The target was the DUF3224 domain-containing protein from Pseudoteredinibacter isoporae.

Target sequence: MALTINAQVQVQQWDEHEYMEGTNIHKQSQADIKQRYSGDLEGSSELRYLMSYPDETQAKFVGFEHVSGDWQGKPFGLVLEHHGEFKNGVASSQFEVLSASGAFAHHLGHGRFAAGKGGSFSFELELEER

Starting nanobody, numbered sequentially along the chain: QVQLVESGGGLAQAGGSLRLSCAASGRTVSTLNTAWFRQPPGKEREFVAAGIPSDGKTYYADSVKGRFTISRDNAKNTVYLQMNSLKPEDTAVYYCAATDFNLPRIDFLYDYWGQGTQVTVSS

This is the structural model for those sequences.
């Protein structure tokens, strides 16, 4: 019924650009990111975050991630909607599965990640059949 | 593979100036995105300034904009932070950091770090 998937994610590219200026608003930027998955998932992703910096110690972000790769030798695709933050030196997110294909085509799910270091972090996904 | 060594910290009076240096080895500063972070006493490390060689742009935290200037000297393989109009709240350990990633304001994405240099600003 429920399927738990654990992977390690490594940032491969991060390209962030500020896009909004104002005296009384948070710093805003967009980040275009490429990542590599290993572990239960073997693959890669491309994602775009909108970043908001409440102050210089933290960030809030939202965005979509397109993951593709192999699970147990079967190809899959996922689109994930992230809501996350950087705080206390830790990046974390909770995400929902917006769409799934291949091995996961009939699943719904959600998950989370929490940062390691050096652009590497753990990823946990829970899937349930629809 | 990249080493960063900060210098130039010390004691300053409010309204004064200091210049921090970050000497790099292993790679040239013309190919690295470099930043300064600082950690005030009892607080979390925060972004101060960054220099991005590929687009030639510099970026600053709001609290230092107009007072601090990041620059680099490719011949000396060194990045600088000129700190003017210093305030007591600028008191912190200042760290030089570098990454291949473009403009991360969060320390999590920096691969290379110096040991830090103390800056103390008295009132």
């Amino acid at each position: 019924m429920a399927l738990t998937i654990n992977a390690q994610v490594q940032v491969q590219q991060w390209d962030e650009h500020e896009y909004m200026e104002g005296t009384n608003i948070h710093k805003q930027s967009q980040a275009d990111i490429k990542q590599r998955y290993s572990g239960d998932l073997e693959g890669s992703s491309e994602l775009r975050y909108l970043m908001s910096y409440p102050d210089e110690t933290q960030a809030k972000f939202v965005g979509f991630e397109h993951v593709s790769g192999d699970w147990q030798g079967k190809p899959f695709g996922l689109v994930l909607e992230h809501h996350g933050e950087f705080k206390n030196g830790v990046a974390s997110s909770q995400f929902e599965v917006l769409s799934a294909s291949g091995a996961f085509a009939h699943h719904l799910g959600h998950g989370r990640f929490a940062a390691g270091k050096g652009g590497s972090f753990s990823f946990e996904l829970e899937l349930e059949e629809r | 593979q990249v080493q960063l060594v900060e210098s130039g910290g010390g004691l300053a009076q409010a309204g004064g100036s200091l210049r921090l240096s970050c000497a790099a080895s292993g790679r040239t500063v013309s190919t690295l995105n470099t930043a300064w972070f600082r950690q005030p006493p009892g607080k979390e490390r925060e972004f101060v300034a960054a220099g991005i060689p590929s687009d030639g742009k510099t970026y600053y935290a709001d609290s230092v904009k107009g007072r601090f200037t990041i620059s680099r000297d490719n011949a000396k393989n060194t990045v600088y932070l000129q700190m003017n109009s210093l305030k007591p709240e600028d008191t912190a350990v200042y760290y030089c950091a570098a990454t291949d990633f473009n403009l991360p304001r969060i320390d999590f994405l920096y691969d290379y770090w110096g040991q830090g240099t103390q800056v103390t600003v008295s009132s």

All structures and effects on binding described here came from a predictive model, not from laboratory experiments.

The first mutant changed isoleucine 106 to leucine in the nanobody's CDR3, and it ranked about level with the starting design. Isoleucine had rested against the target's Phe86, and leucine reached Tyr53 and Ala59 as well. Small contacts disappeared elsewhere, perhaps offsetting that gain, and isoleucine stayed.

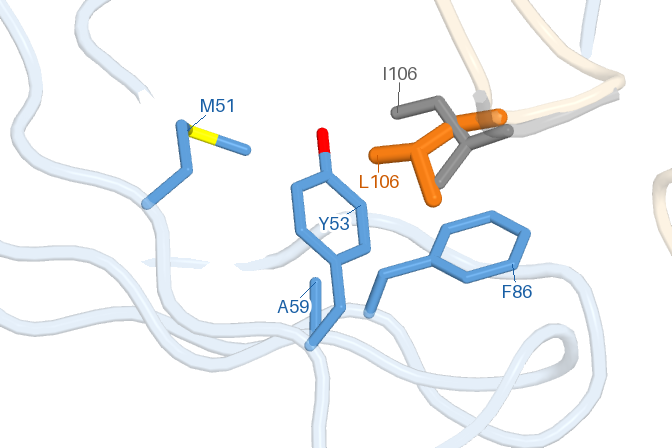
Isoleucine 106 to leucine near target Tyr53, Ala59 and Phe86, with the old side chain gray, the new one orange and target residues blue. Dashes in these pictures mark polar contacts in a single prediction; the text counts only contacts that most of the models share.

Changing phenylalanine 108 to asparagine, also in CDR3, gave a mutant that ranked worse. The ring had lain against the target's Phe86, Ala91 and the stretch from Ala115 to Gly119. With asparagine, the model found no reliable binding arrangement. A short polar amide was probably a poor cover for this largely nonpolar patch.

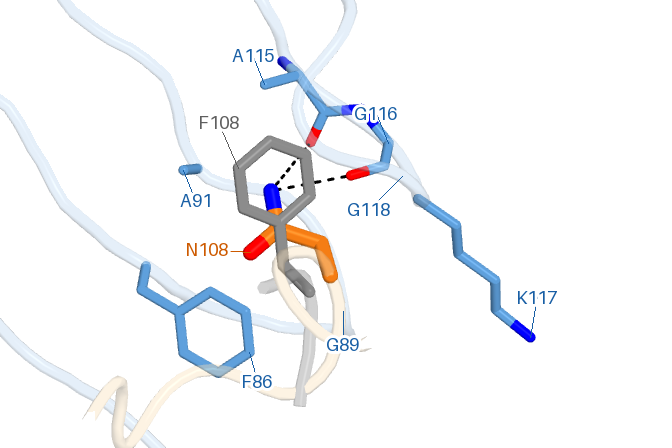
Phenylalanine 108 to asparagine, near target Phe86, Ala91 and Gly116.

Leucine 103 to asparagine left the ranking essentially unchanged. This CDR3 leucine had leaned on the target's Glu16, which asparagine only grazed. Losing that contact at no apparent cost suggested that it had contributed little. The starting design remained the best design so far.

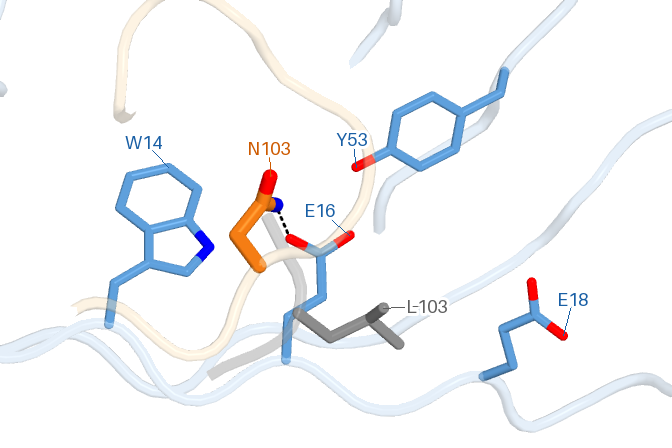
Leucine 103 to asparagine, beside target Trp14 and Glu16.

With phenylalanine 108 changed to leucine, the nanobody underperformed badly in silico and could not be placed on the target with confidence. Leucine kept the position hydrophobic, so that property alone seemed insufficient. Its shorter, branched side chain may have failed to span the surface from the target's Phe86 to Gly116.

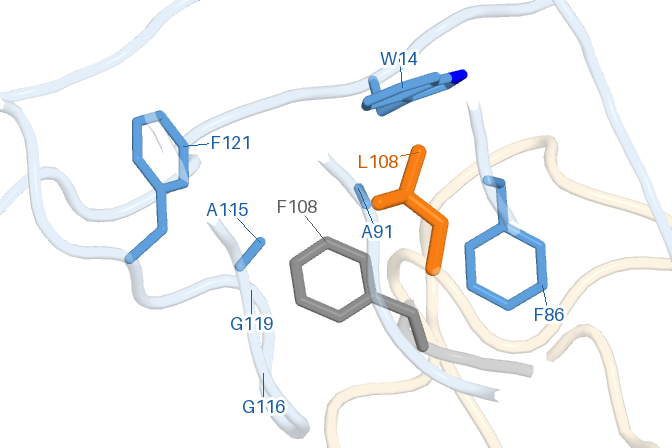
Phenylalanine 108 to leucine, near target Phe86, Ala91 and Gly116.

The next mutant combined tyrosine 59 to leucine, asparagine 102 to threonine, leucine 103 to lysine and arginine 105 to phenylalanine, and it ranked far worse. Tyr59, in CDR2, had packed against the target's Glu18. In CDR3, Asn102 had hydrogen bonded along the target's Trp14 to Glu16, Leu103 had touched Glu16, and Arg105 had formed salt bridges with Glu18 and Glu56. No dependable complex emerged, and the blame could not be assigned to any one substitution.

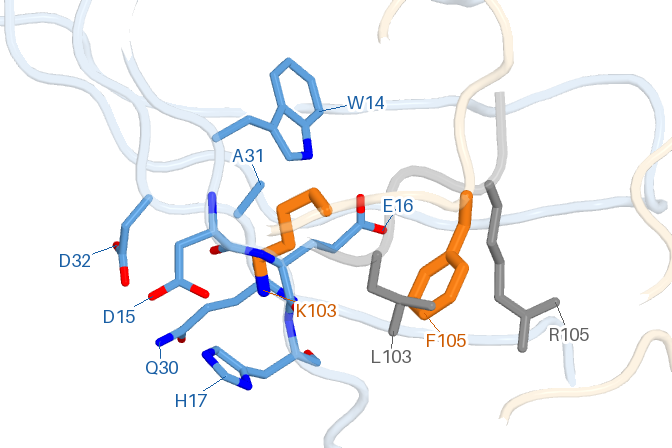
Arginine 105 to phenylalanine and leucine 103 to lysine, laid onto the earlier design's pose near target Trp14 to His17.

Asparagine 102 to tryptophan also ranked far worse, leaving the binding mode uncertain. The asparagine's backbone had paired with the backbone of the target's Trp14 and Glu16, while its side chain hydrogen bonded to Asp15. Such pairing requires two chains to approach closely, and a broad, rigid indole may have been hard to accommodate beside it.

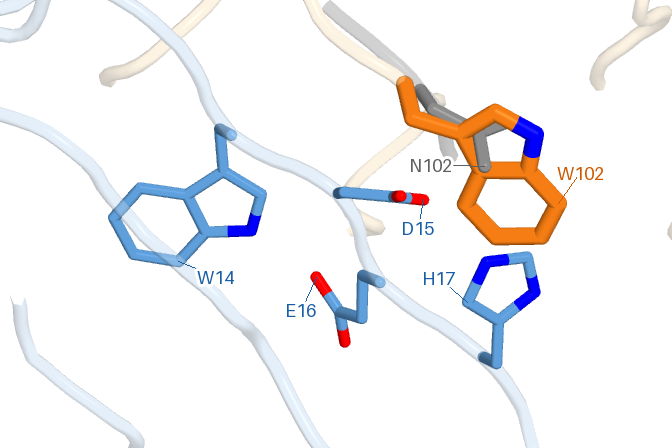
Asparagine 102 to tryptophan, alongside target Trp14, Asp15, Glu16 and His17.

Leucine 103 to serine outperformed the starting design in silico by a wide margin. Where leucine had simply rested on the target's Glu16, serine hydrogen bonded to Trp14 and Glu16 and packed against Trp14. The nanobody's Ile106 also gained contact with the target's Tyr53. Since asparagine, also polar, had brought no benefit, serine's small size probably helped the loop settle against this strand. This mutant became the best design so far.

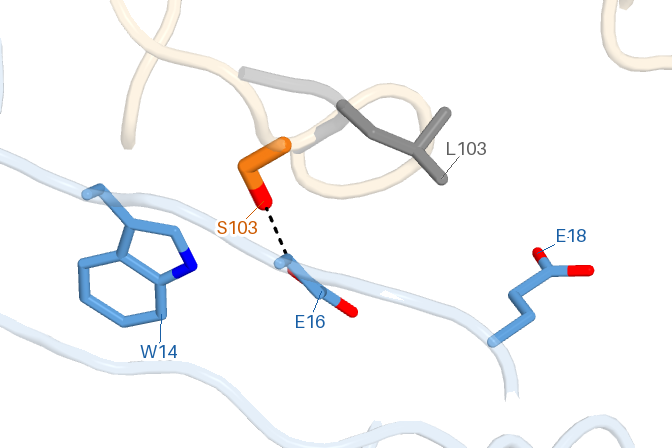
Leucine 103 to serine, near target Trp14, Glu16 and Glu18.

On this new background, isoleucine 106 to leucine again made no real difference to the ranking. Leucine kept the contacts with the target's Tyr53 and Phe86 and added Trp14, but the nanobody's Ser103 lost its hydrogen bond to that tryptophan. The two aliphatic isomers appeared interchangeable here, and isoleucine was retained.

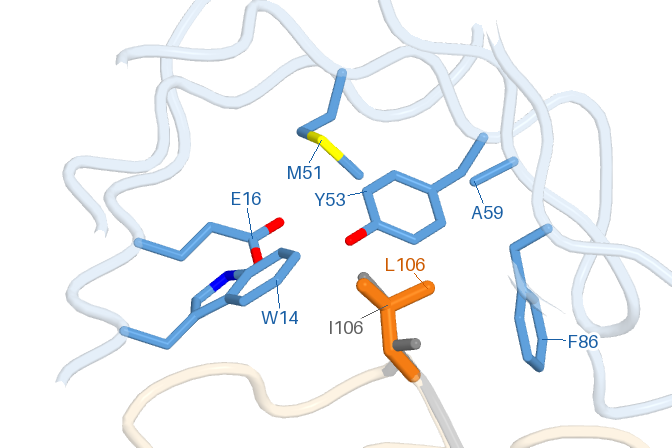
Isoleucine 106 to leucine, among target Trp14, Tyr53 and Phe86.

The ranking fell sharply when isoleucine 106 was changed to tyrosine. Isoleucine had fitted against the target's Tyr53 and Phe86, whereas the tyrosine mutant had no convincing docked position. The space beside those rings plausibly suited a medium aliphatic group better than a larger ring tipped with a hydroxyl.

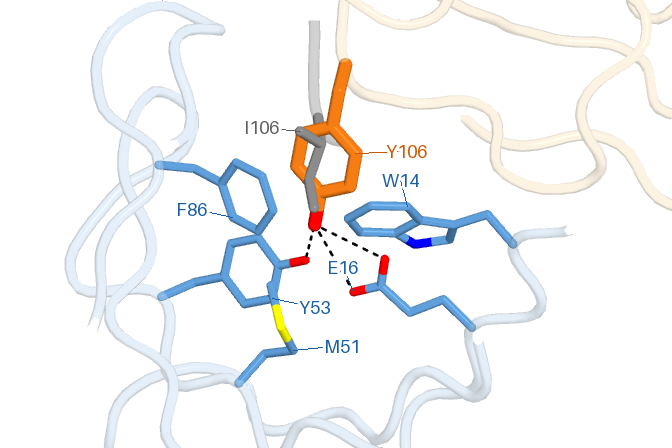
Isoleucine 106 to tyrosine, near target Trp14, Tyr53 and Phe86.

A mutant carrying phenylalanine 101 to isoleucine, asparagine 102 to serine, isoleucine 106 to proline and aspartate 111 to phenylalanine, all in CDR3, ranked far worse. Phe101 had covered the target's Val11 to Trp14, Asn102 had paired with the same strand, and Ile106 had met Tyr53 and Phe86. Asp111 had only skimmed the target's Gly118. With several contact points altered at once, the model could not settle on a complex, and the individual effects remained unknown.

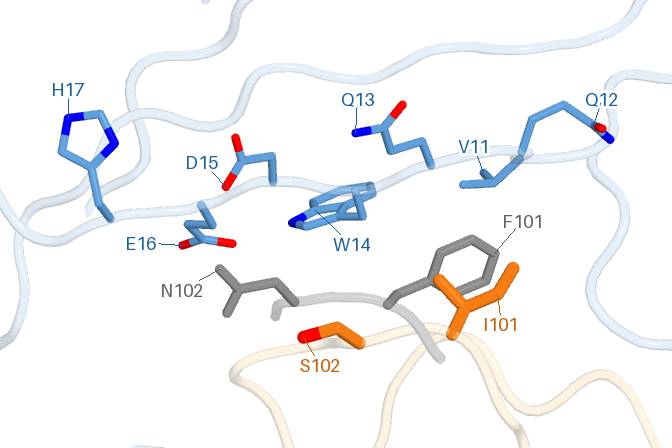
Phenylalanine 101 to isoleucine and asparagine 102 to serine, along target Val11 to His17.

Arginine 105 to leucine underperformed heavily in silico and yielded no trustworthy interface. Arginine had bridged to the target's Glu18 and Glu56 and packed against Lys27 and Tyr53. Leucine offered neither the charge nor the reach for those salt bridges. They had apparently been worth more than any repulsion between the arginine and the target's nearby Lys27.

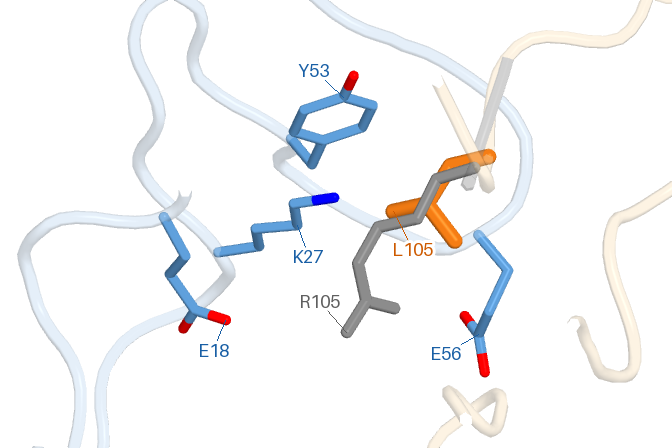
Arginine 105 to leucine, among target Glu18, Lys27, Tyr53 and Glu56.

Asparagine 102 to lysine ranked better and became the best design so far, carrying Ser103 with it. Lysine preserved the backbone pairing with the target's Trp14 and Glu16 and traded the hydrogen bond to Asp15 for one to His17. Unlike tryptophan, it is slender and flexible, and its positive charge may have suited this acidic strand, although no salt bridge appeared. The nanobody's Ile106 now reached the target's Trp14, while Ser103 lost its hydrogen bonds, hinting that these were dispensable.

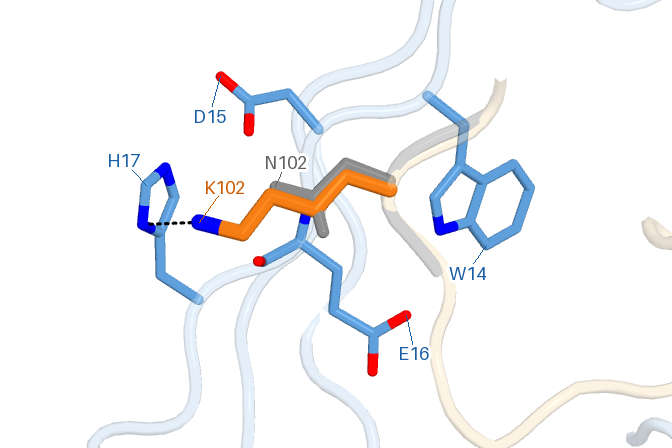
Asparagine 102 to lysine, alongside target Trp14, Asp15, Glu16 and His17.

Phenylalanine 108 to methionine neither raised nor lowered the ranking appreciably. Methionine kept the packing on the target's Phe86, Gly89, Ala91 and Gly116 and the backbone hydrogen bond to Gly118, while giving up Ala115, Lys117 and Gly119. An aromatic ring was therefore not essential. A long, pliable nonpolar chain could apparently cover the patch in a way that leucine and asparagine could not. Phenylalanine stayed.

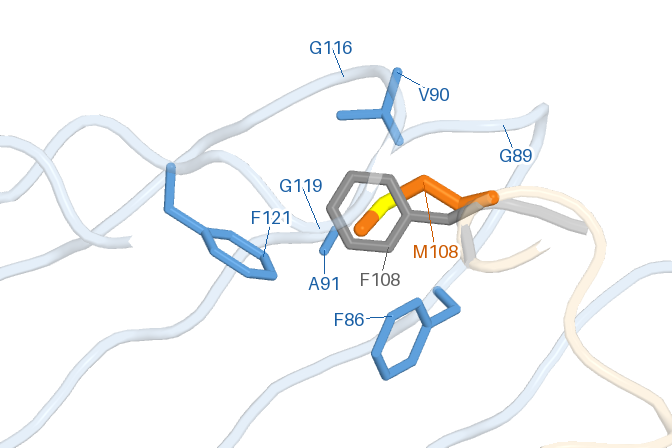
Phenylalanine 108 to methionine, near target Phe86, Gly89, Ala91 and Gly116.

Serine 103 to glycine ranked worse. Serine had packed against the target's Trp14, whereas glycine merely brushed Glu16, and the nanobody's Tyr59 and Phe108 also shed contacts. Removing the side chain altogether probably cost both the fit against the tryptophan and some of the loop's stiffness.

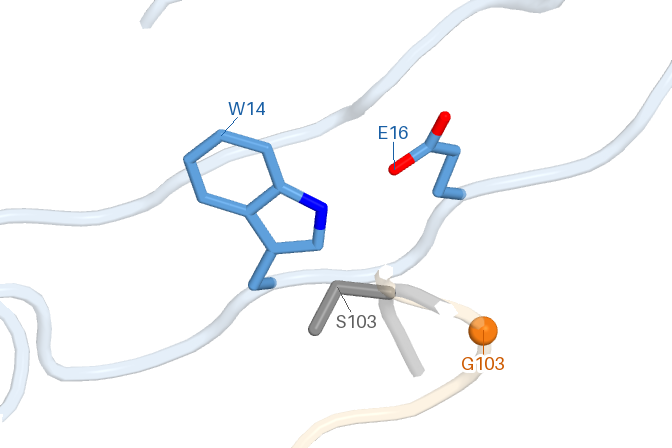
Serine 103 to glycine, beside target Trp14 and Glu16.

Together, serine 103 to alanine, isoleucine 106 to leucine, aspartate 107 to proline and aspartate 111 to tryptophan outperformed the best design so far in silico. Alanine kept the contact with the target's Trp14 without needing a hydroxyl. Leucine held on to Trp14 and Tyr53 and exchanged Phe86 for Met51. The aspartates had hardly engaged the target, but proline now packed against its Phe86 and tryptophan against its Gly118. The nanobody's Phe108 shifted too, losing some packing while gaining contact with the target's Trp14 and a backbone hydrogen bond to Gly119.

Removing negative charge near an acidic target, adding nonpolar surface and stiffening the loop could each have helped. No substitution could be credited alone, though Leu106 had twice been neutral by itself. All four were carried forward.

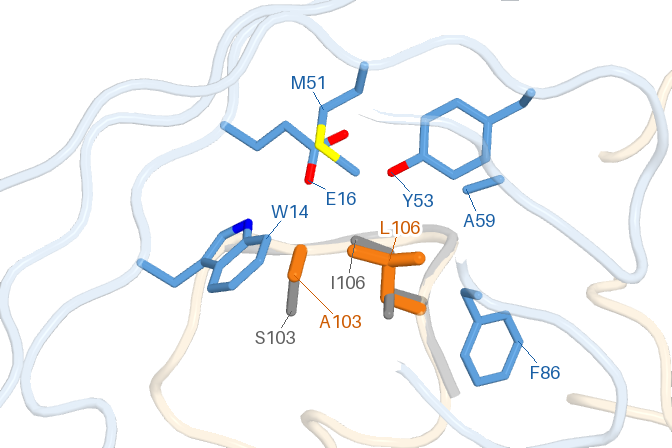
Isoleucine 106 to leucine and serine 103 to alanine, near target Trp14, Met51, Tyr53 and Phe86.

Alanine 103 to glycine, leucine 106 to phenylalanine, proline 107 to glycine and leucine 109 to phenylalanine, made together, ranked far worse. The nanobody adopted a different pose. Gly103 lost the target's Trp14 and only grazed Glu16, and positions 106 and 107 no longer made stable contact. Position 109, formerly against the target's Val11 and Trp14, now met Trp14, Met51, Phe86 and Ala91, taking over much of its neighbors' territory. The glycines may have loosened the loop while the larger rings forced it to repack, but these effects could not be separated.

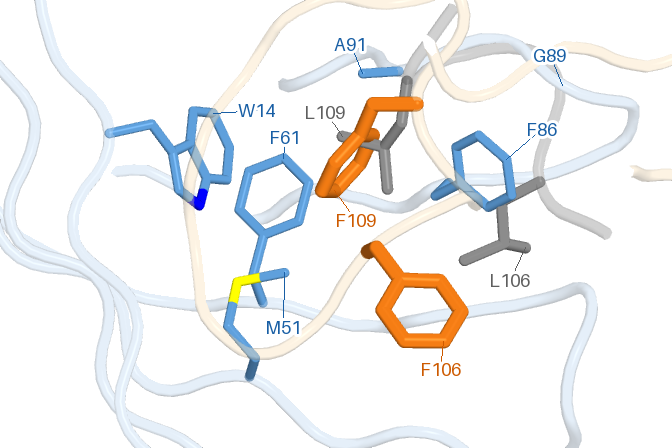
Leucine 109 to phenylalanine and leucine 106 to phenylalanine near target Trp14, Met51 and Phe86, with the old binder laid onto the new pose.

In CDR2, tyrosine 59 to histidine ranked far worse. Tyrosine had packed against the target's Glu18, and the smaller histidine kept no consistent contact. The nanobody's Lys102 also lost contacts with the target's Glu16 and His17 and moved toward Asp15. The tyrosine may have helped hold CDR3 in place, since its modest direct contact did not readily explain so large a drop.

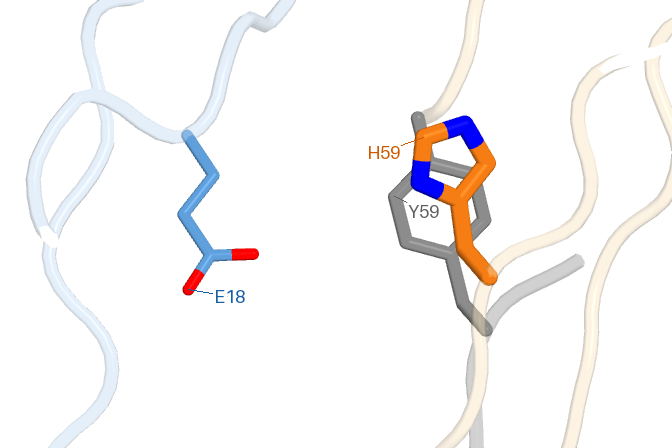
Tyrosine 59 to histidine, beside target Glu18.

Combining phenylalanine 101 to tyrosine, arginine 105 to serine, phenylalanine 108 to serine and leucine 109 to valine produced a mutant that underperformed severely in silico, with no credible bound arrangement. Phe101 and Leu109 had both packed on the target's Val11 and Trp14, Arg105 had paired with Glu18 and Glu56, and Phe108 had covered Trp14, Phe86 and Ala91. The earlier single substitutions made positions 105 and 108 likely suspects, but the other changes could not be judged separately.

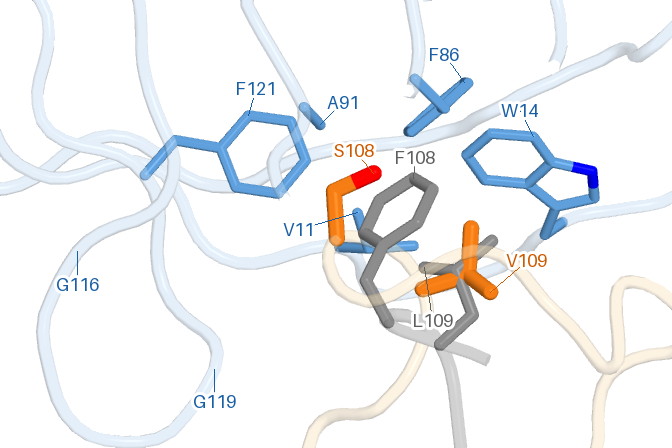
Phenylalanine 108 to serine and leucine 109 to valine, near target Val11, Trp14, Phe86 and Ala91.

The best design overall was thus the one carrying Lys102, Ala103, Leu106, Pro107 and Trp111. It ranked far better than the starting nanobody, and its interface was predicted with confidence.

Final sequence: QVQLVESGGGLAQAGGSLRLSCAASGRTVSTLNTAWFRQPPGKEREFVAAGIPSDGKTYYADSVKGRFTISRDNAKNTVYLQMNSLKPEDTAVYYCAATDFKAPRLPFLYWYWGQGTQVTVSS

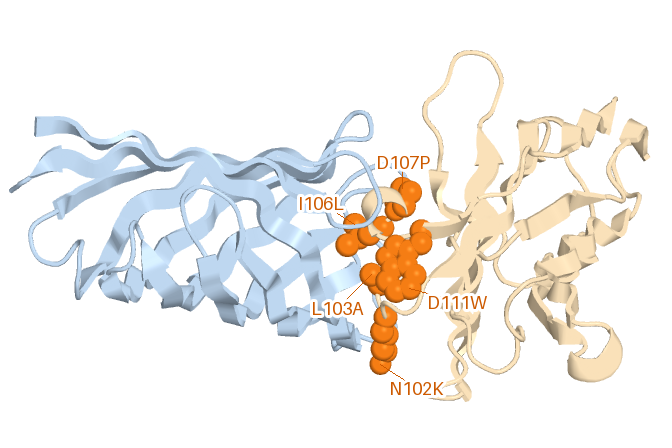
The whole final complex, with the target pale blue, the nanobody pale orange and side chains that differ from the start as orange spheres.

Taken together, the predictions favored a CDR3 that paired with the target's strand at Trp14 and Glu16 and covered the neighboring nonpolar surface. At nanobody position 102, flexible lysine did best, and at 103 a small side chain, serine or alanine, fitted against the target's Trp14. Position 106 suited isoleucine or leucine, and 108 called for phenylalanine or methionine over the target's Phe86 and Ala91. Arg105 supplied the charge and reach for the target's Glu18 and Glu56, with Tyr59 in support.

The nanobody's Pro107 and Trp111 were favored as part of a group, and Phe101 and Leu109, which covered the target's Val11 and Trp14, were never changed alone. Framework contacts around the target's Lys27, Glu56 and Thr57 were present in the starting and final designs but went untested. The predictions argued against tryptophan at nanobody position 102, glycine at 103, tyrosine at 106, leucine or asparagine at 108, histidine at 59, and giving up the arginine at 105.